# Reshaping a minibinder against a Bacillota N-acetyltransferase

The target is an N-acetyltransferase from Bacillota, possibly a single domain of it, and the binder is an 85-residue minibinder.

Target sequence: MKISIRKFESKDIPKKVEWINNSENNKYLHYDIPLKIEKTEKWFEKNKDRTDRFDAVIEADGVPCGTIGLLSIDQKNKKAEYYIAMGEISLKGKGVSTNASKLLLEYAFNVLKLNRVYLFTEKENLIAQKLFEKVGFIREGLIREDIISRGKYVDRYIYGICKKDFLSEEY

Starting binder: MSDELSKEELREFRENAIISQETMKSFKKWKKELDTMTEEELEEKVKGMTPTELMFARAVLQDRFGPEGLSIYRDLLAVHRRANQ

In silico complex, binder last:
């Protein structure tokens, strides 16, 4: 299966909305669900020219299947926050997320010249934690009661990866 | 010359970014071959590069040759632009 990532475009908005509103995908996502096309279009227009983020679509054999990207790109401190949201349930567990994440890290470390990529994930999100560890992220700590989700305070882990620890794939 | 990407370079790379396993394979092959290319071979290779491949070429030239690598990249980018009018 050939994996690629590409810039998120306005044509991707319907699929993003569909993916995020699917209850099988959104247990650990922190969007205002249901996500609406009009609000997503406004989000896109507001963010399309920003250089402190990179929003991408994951493709498997040319078929869009999720979103991935960087937030809060900090050129001074050479770091950014990572996010991923798989959309196509039939492609889960087939290495798509792992490979897409490694491609994003190649871009972050080699093109954007970043040194560190980090993420936050809910303590109970065990599947995502296994993904991040397989990619090479290291768990750095527990952030107690970091967010409110579904009416409750929720602990999150912080994971990070530095350029020196990133094992670039032989493709 | 600064080794940081300008906001304009970041915008260009974002607008044209397609990062695939196949692109990374081609890029790593090129990286291995770089030390054995003549200037003419390098210019010919660059003429056919995608925007994504150019982004990675900039990174390799900078890592390999420092400030001179960025000067080389700018010359090669000019070659690419002329060839792909």

The binder lies across both strands and helices of the target. Near its N-terminus, Leu10 rests against target Thr51 and Gln75. An extended loop follows, in which Glu15 forms a salt bridge with target Lys7, while Ala17 and Ile19 pair backbone to backbone with target Lys7 and Ile5. Helix 2 brings Gln21, Met24, Lys25 and Lys28 up to the target's terminal Tyr171. Helix 4 covers target Val111, and its Asp63 pairs with target Lys113.

The structures are computed, and every verdict on binding comes from a prediction of the interface, with nothing measured. Each mutant is built on, and compared with, the best design so far, which we call the working design.

## 1. p.Gln21Ala

For the binder carrying p.Gln21Ala, association with the target is predicted to be strongly favored over the starting design. Gln21, in helix 2, hydrogen-bonds to the backbone of target Ile3 and touches Leu103 and Tyr171, whereas alanine keeps only Tyr171. Meanwhile, binder Asp3 gains a salt bridge with target Lys78, and binder Glu4 reaches Gln75. Removing the long polar side chain may let the whole binder settle more comfortably. Ala21 is carried forward.

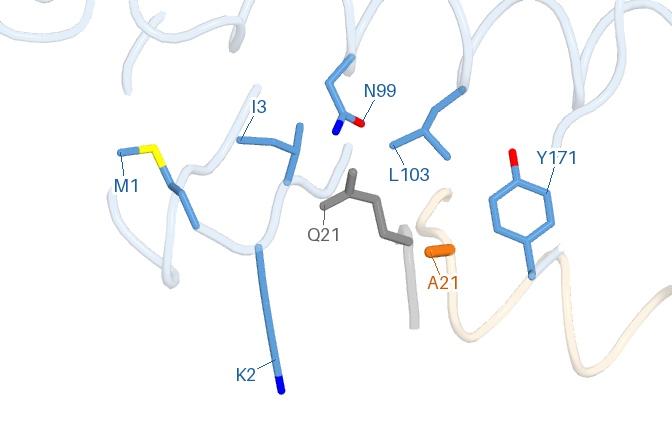
The p.Gln21Ala site with target Ile3, Leu103 and Tyr171, showing the old side chain in gray, the new in orange and target residues in blue. Here and below, any dashes link polar atoms that lie close in one sampled model; the text counts only contacts that most of the models share.

## 2. p.Met24Ser

Were the binder to take on p.Met24Ser, the predicted result would be a large loss of binding. Met24 reaches from helix 2 to target Glu106, Tyr107 and Tyr171. With serine, the binder cannot be placed reliably, so there are no new contacts to read. A short polar side chain is presumably unable to fill this space. Met24 stays.

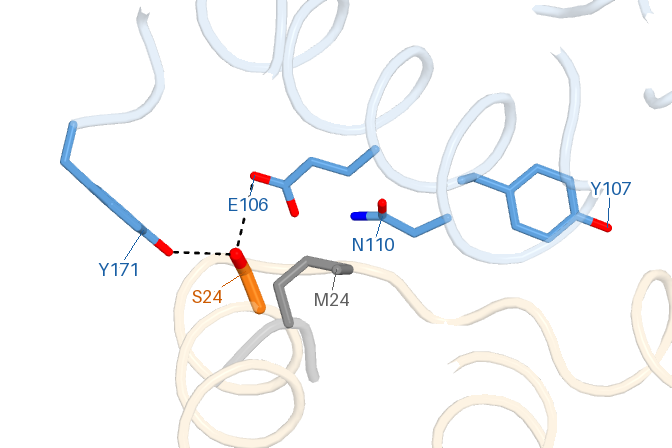
The p.Met24Ser site with target Glu106, Tyr107 and Tyr171.

## 3. p.Ala17Phe

Predicted binding after p.Ala17Phe is weaker. Ala17, in the extended loop, touches target Phe54 and Tyr107. Phenylalanine keeps both, adds Ile5 and Arg6, and comes with a backbone hydrogen bond to target Lys7. However, binder Leu5 and Leu10 lose contact with target Gln75, so accommodating the ring may displace the N-terminal segment. We keep alanine.

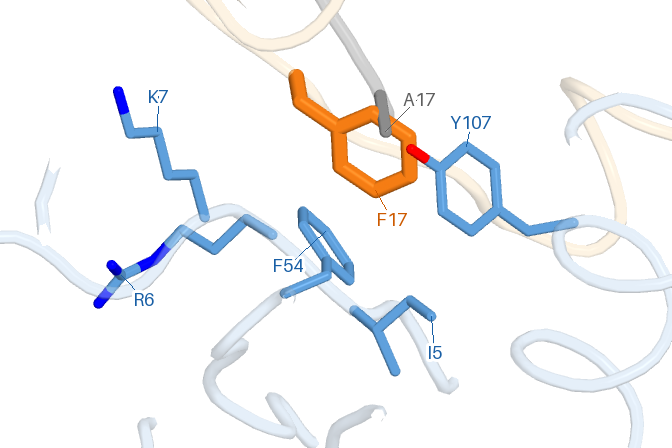
The p.Ala17Phe site with target Ile5, Arg6, Lys7, Phe54 and Tyr107.

## 4. p.Lys25Glu

If the binder is given p.Lys25Glu, it is expected to bind much less strongly. Lys25, in helix 2, lies against target Tyr171, while glutamate finds no lasting partner. Binder Glu22 gains a salt bridge with target Lys2, but binder Asp3 loses its own with Lys78. The target ends in Glu169, Glu170 and Tyr171, an acidic tail that plausibly prefers a positive neighbor. Lys25 stays.

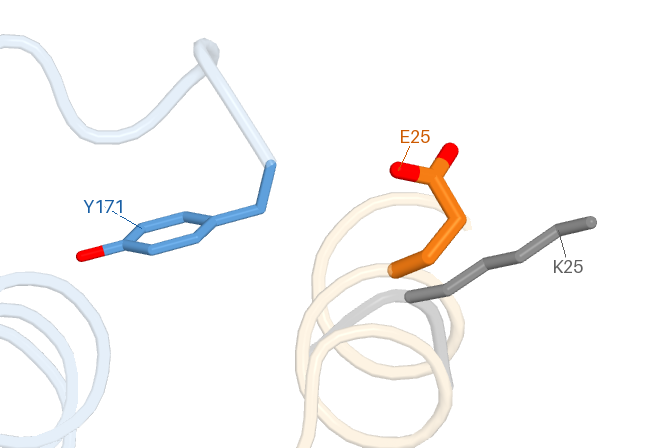
The p.Lys25Glu site with target Tyr171.

## 5. p.Ala57Thr

The p.Ala57Thr mutant shows a gain in predicted affinity. Position 57 is in helix 4, and neither alanine nor threonine holds a contact with the target. The changes elsewhere are losses, including binder Arg14's contact with target Phe54, so the contacts do not explain the gain. An effect within the binder itself is possible. Thr57 joins Ala21 in the working design.

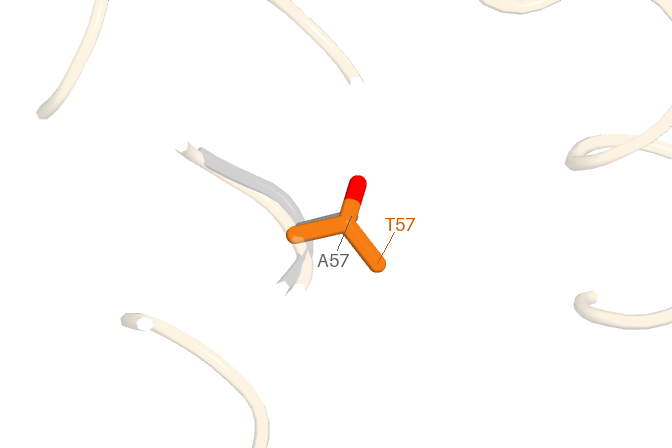
The p.Ala57Thr site, with no target residue close enough to draw.

## 6. p.Ala21Val

With p.Ala21Val, predicted association is about on par with the working design. Valine touches target Tyr171 just as alanine does, and binder Arg14 recovers its contact with target Phe54. This site appears to accept either small nonpolar residue, with no reward for the extra bulk. Alanine is retained.

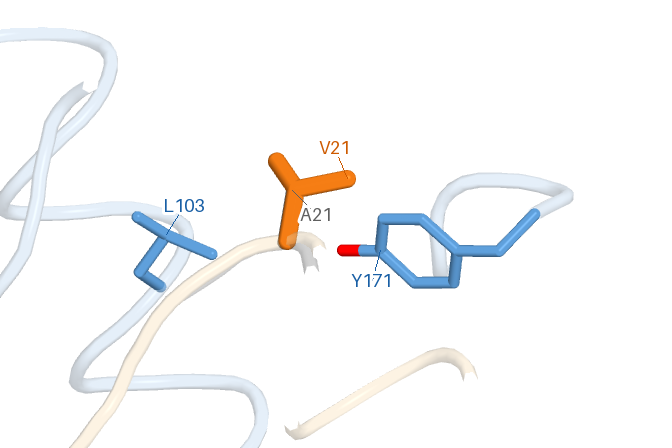
The p.Ala21Val site with target Leu103 and Tyr171.

## 7. p.Glu15Lys

Introducing p.Glu15Lys would bring a large loss of predicted binding. Glu15, in the extended loop, forms a salt bridge with target Lys7, which the new lysine only grazes. Binder Glu4 and Leu5 also lose contacts with target Lys76 and Gln75, respectively. Losing the charge pair is a likely cause, perhaps compounded by repulsion. Glu15 stays.

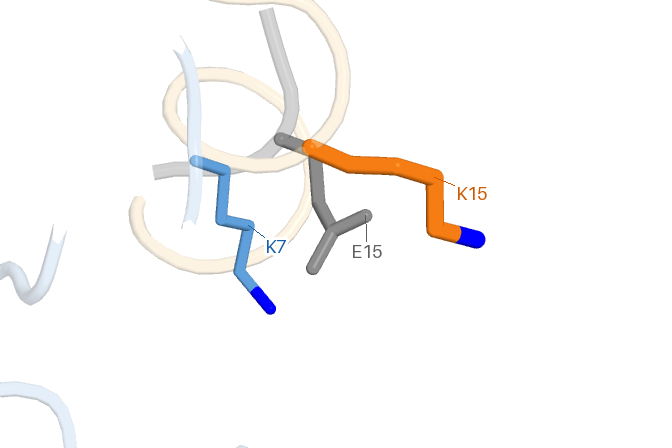
The p.Glu15Lys site with target Lys7.

## 8. p.Glu15Ile

Modelled binding after p.Glu15Ile is much weaker. Isoleucine cannot replace the salt bridge and hardly reaches target Lys7, while binder Phe27 and Ala59 come away from target Val111. Since this side chain is neutral, repulsion alone cannot account for the losses at position 15, and the missing carboxylate is the likelier reason. The substitution is dropped.

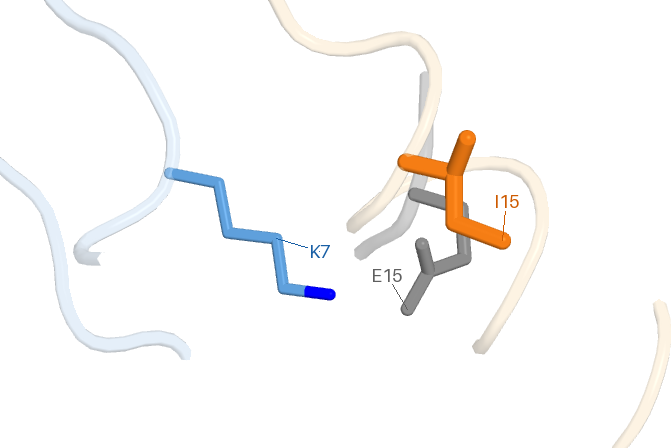
The p.Glu15Ile site with target Lys7.

## 9. p.Arg58Lys

If the binder carries p.Arg58Lys, it is predicted to bind far less strongly. Arg58, in helix 4, hydrogen-bonds to the backbone of target Val111, and the lysine mutant yields no trustworthy model of the complex. The charge is unchanged, which suggests that arginine's reach or its flat guanidinium group is what counts. Arg58 stays.

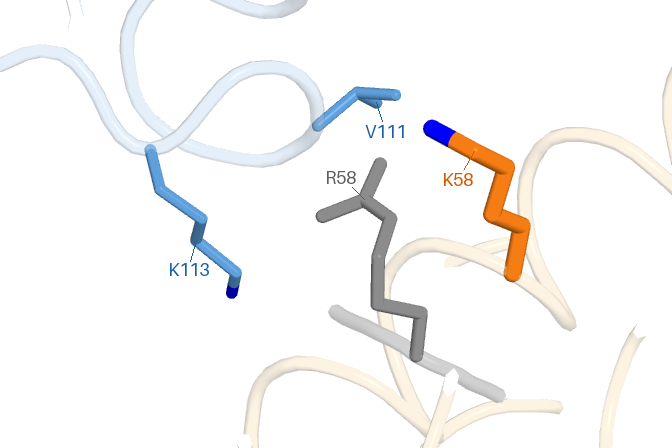
The p.Arg58Lys site with target Val111 and Lys113.

## 10. p.Glu15Arg and p.Ala59Asn

The mutant combining p.Glu15Arg and p.Ala59Asn shows a large loss in predicted affinity. Arg15 gives up the salt bridge and only brushes target Lys7. In helix 4, Ala59 rests against target Val111, whereas asparagine hydrogen-bonds to the backbone of Asn110 and Val111 and touches Lys113. The earlier results make Arg15 the natural suspect, but we cannot judge Asn59 separately. Neither is kept.

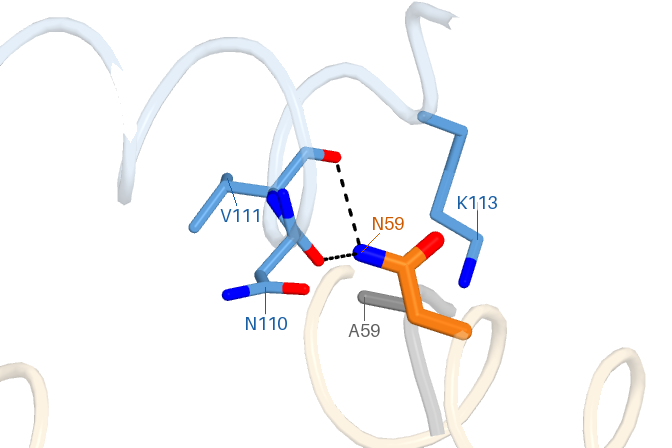
The p.Ala59Asn site with target Asn110, Val111 and Lys113.

## 11. p.Glu15Tyr

For the binder carrying p.Glu15Tyr, predicted association is strongly disfavored relative to the working design. Tyrosine lies against target Lys7 and hydrogen-bonds to Asp49, but these contacts apparently cannot stand in for glutamate's salt bridge. Binder Phe13 also loses touch with target Phe54. Glutamate remains.

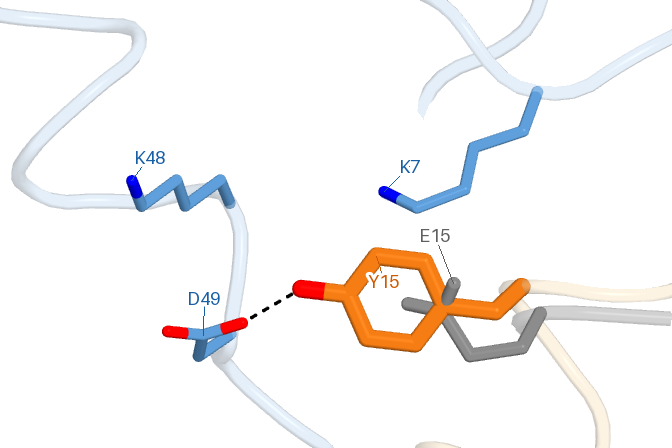
The p.Glu15Tyr site with target Lys7, Lys48 and Asp49.

## 12. p.Glu15Phe

Were the binder to take on p.Glu15Phe, we would expect a large loss of binding. The salt bridge with target Lys7 disappears, and the ring, lacking tyrosine's hydroxyl, makes no persistent contact at all. Positive, aliphatic and aromatic replacements all point to a need for negative charge here in this working design, which stays unchanged.

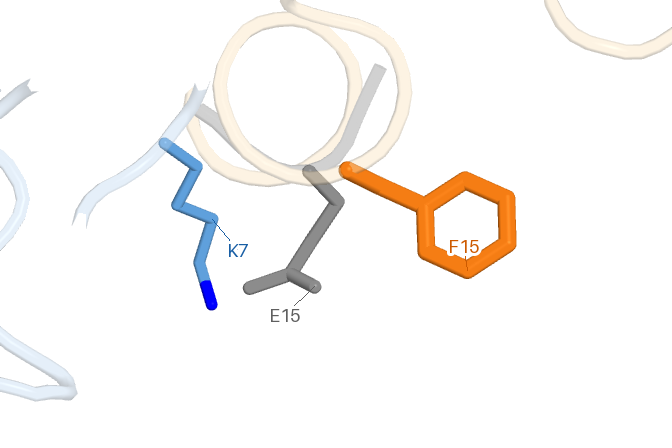
The p.Glu15Phe site with target Lys7.

## 13. p.Leu10Met

Computed binding after p.Leu10Met is about the same. Leu10, in helix 1, touches target Thr51 and Gln75. Methionine keeps Thr51 and exchanges Gln75 for Ile73 and Leu112. This looks like an even trade between hydrophobic side chains of similar size, and leucine is retained.

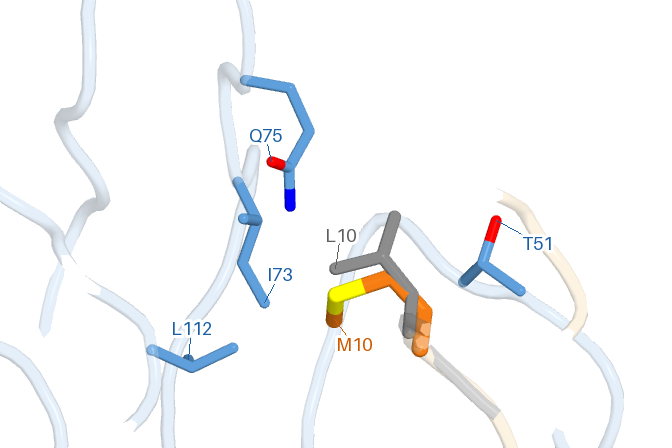
The p.Leu10Met site with target Thr51, Ile73, Gln75 and Leu112.

## 14. p.Ile19Tyr

If we introduce p.Ile19Tyr, the binder is expected to bind less strongly. Ile19, in the extended loop, sits among target Ile5, Phe54, Leu103 and Tyr107. Tyrosine preserves the backbone pairing with Ile5 and the other contacts except Leu103, while binder Ala17 loses target Tyr107. A compact, branched side chain probably fits this hydrophobic patch better than a long ring with a polar tip. Ile19 stays.

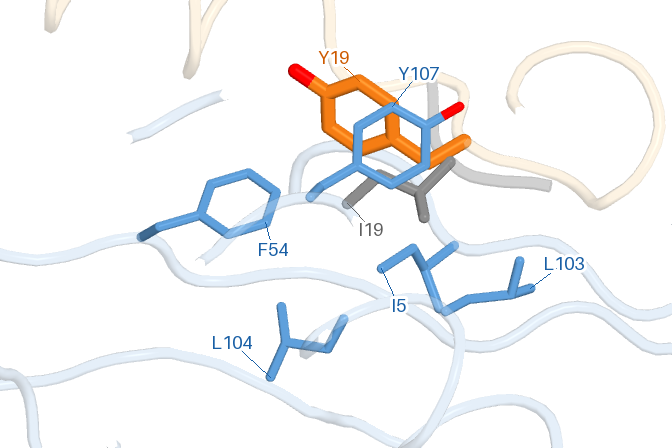
The p.Ile19Tyr site with target Ile5, Phe54, Leu103 and Tyr107.

## 15. p.Arg14Asp and p.Met24Tyr

The mutant combining p.Arg14Asp and p.Met24Tyr shows a gain in predicted affinity. In the loop, Arg14 hydrogen-bonds to the backbone of target Asp49 and Arg50, whereas aspartate merely skims target Lys7. Binder Arg11 takes up a hydrogen bond to the Asp49 backbone, and binder Glu15 loses its salt bridge.

In helix 2, Met24 lies against target Glu106, Tyr107 and Tyr171. Tyrosine keeps Glu106, reaches Leu103, and hydrogen-bonds to the backbone of Leu103 and Tyr107. This mutant alone cannot tell us which substitution helps, and both are carried forward.

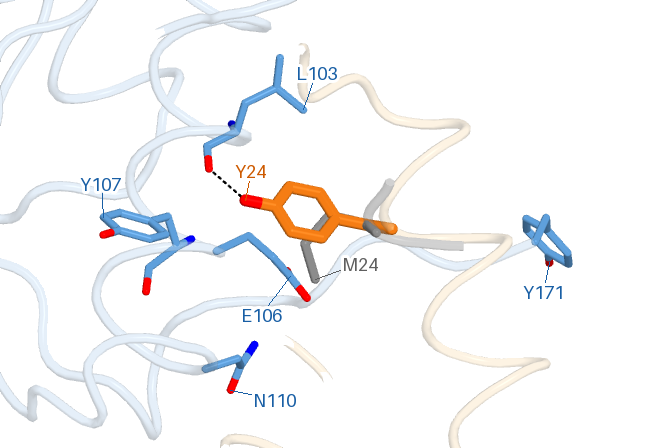
The p.Met24Tyr site with target Leu103, Glu106, Tyr107 and Tyr171.

## 16. p.Tyr24Met

For the binder carrying p.Tyr24Met, predicted association is strongly disfavored relative to the working design. Methionine touches target Glu106 and Tyr171 but loses tyrosine's hydrogen bonds to the target helix. Binder Ile19 regains contacts with target Ile5, Leu103 and Tyr107, which is not enough to compensate. Because Asp14 is still present, this reversion isolates Tyr24 as important in this background, probably through its combination of bulk and hydrogen bonding. Tyrosine stays.

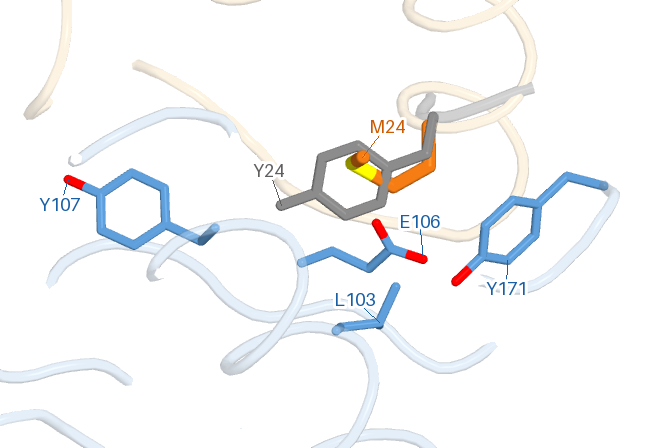
The p.Tyr24Met site with target Leu103, Glu106, Tyr107 and Tyr171.

## 17. p.Ser2Phe and p.Lys28Arg

Adding p.Ser2Phe and p.Lys28Arg together would leave predicted binding essentially unchanged. Position 2, at the binder's N-terminus, stays clear of the target with either side chain. Lys28, in helix 2, hydrogen-bonds to the backbone of target Glu169. Arginine instead forms a salt bridge with Glu106, touches Glu169 and hydrogen-bonds to Tyr171. Binder Asp3 loses its salt bridge with target Lys78, which may offset those gains. Neither substitution is kept.

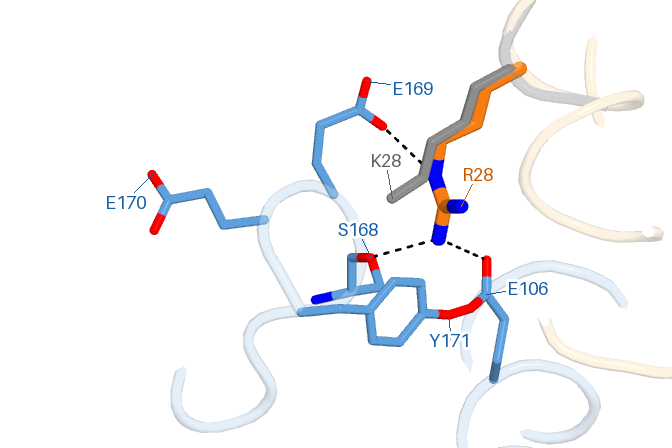
The p.Lys28Arg site with target Glu106, Glu169 and Tyr171.

## 18. p.Tyr24Met and p.Lys28Arg

Predicted binding after p.Tyr24Met with p.Lys28Arg is much weaker. Met24 touches only target Glu106, without tyrosine's hydrogen bonds to Leu103 and Tyr107. Arg28 again trades lysine's hydrogen bond to target Glu169 for a salt bridge with Glu106. The result resembles the reversion alone, suggesting that arginine cannot make up for the missing tyrosine. Both substitutions are dropped.

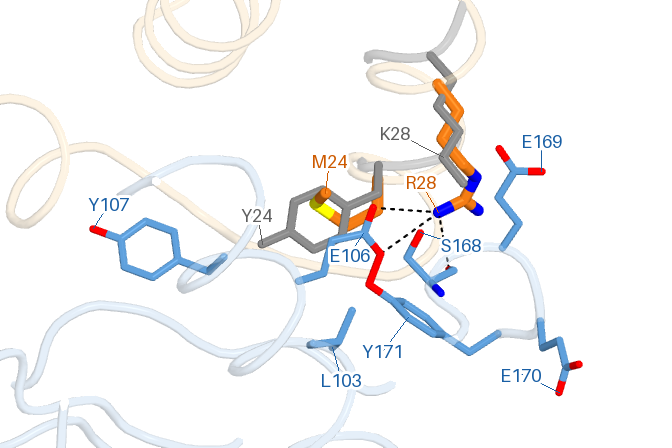
The p.Tyr24Met and p.Lys28Arg sites with target Leu103, Glu106, Tyr107 and Glu169.

## The final design

The best design overall is mutant 15, carrying p.Arg14Asp, p.Gln21Ala, p.Met24Tyr and p.Ala57Thr. It is predicted to bind far better than the starting design, and its interface is modelled with confidence.

Final binder: MSDELSKEELREFDENAIISAETYKSFKKWKKELDTMTEEELEEKVKGMTPTELMFTRAVLQDRFGPEGLSIYRDLLAVHRRANQ

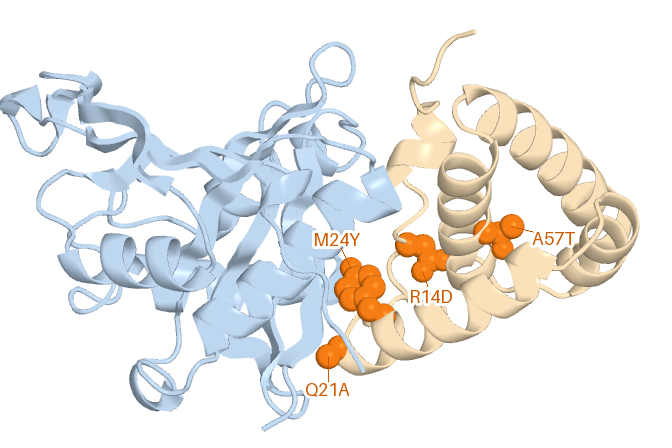
The whole final complex, with the target in pale blue, the binder in pale orange and the side chains that differ from the start as orange spheres.

## What this target wants

In binder helix 2, the predictions favor tyrosine at position 24, hydrogen-bonding to the target helix at Leu103 and Tyr107. They also favor a small nonpolar residue at 21, lysine over glutamate at 25 beside target Tyr171, and they appear to accept either lysine or arginine at 28. In helix 4, they favor arginine at 58 against the backbone of target Val111, and threonine at 57 for reasons the contacts leave open.

Along the binder's extended loop, the predictions favor alanine at 17 and isoleucine at 19, whose backbone pairs with target Ile5. Position 10 accepts leucine or methionine. Glutamate is preferred at 15 over every replacement tried, although those comparisons all precede Asp14 and Tyr24. In the final model Glu15 has left target Lys7 and sits near the similarly charged Glu9, so that preference may no longer hold. Asp14 has no demonstrated benefit of its own.

The changes to avoid, by these predictions, are aromatic rings at 17 or 19, shrinking Tyr24, reversing the charge at 25, and treating lysine as equivalent to Arg58. Extra contacts at a substituted residue are a poor guide by themselves, because the rest of the interface often shifts with them.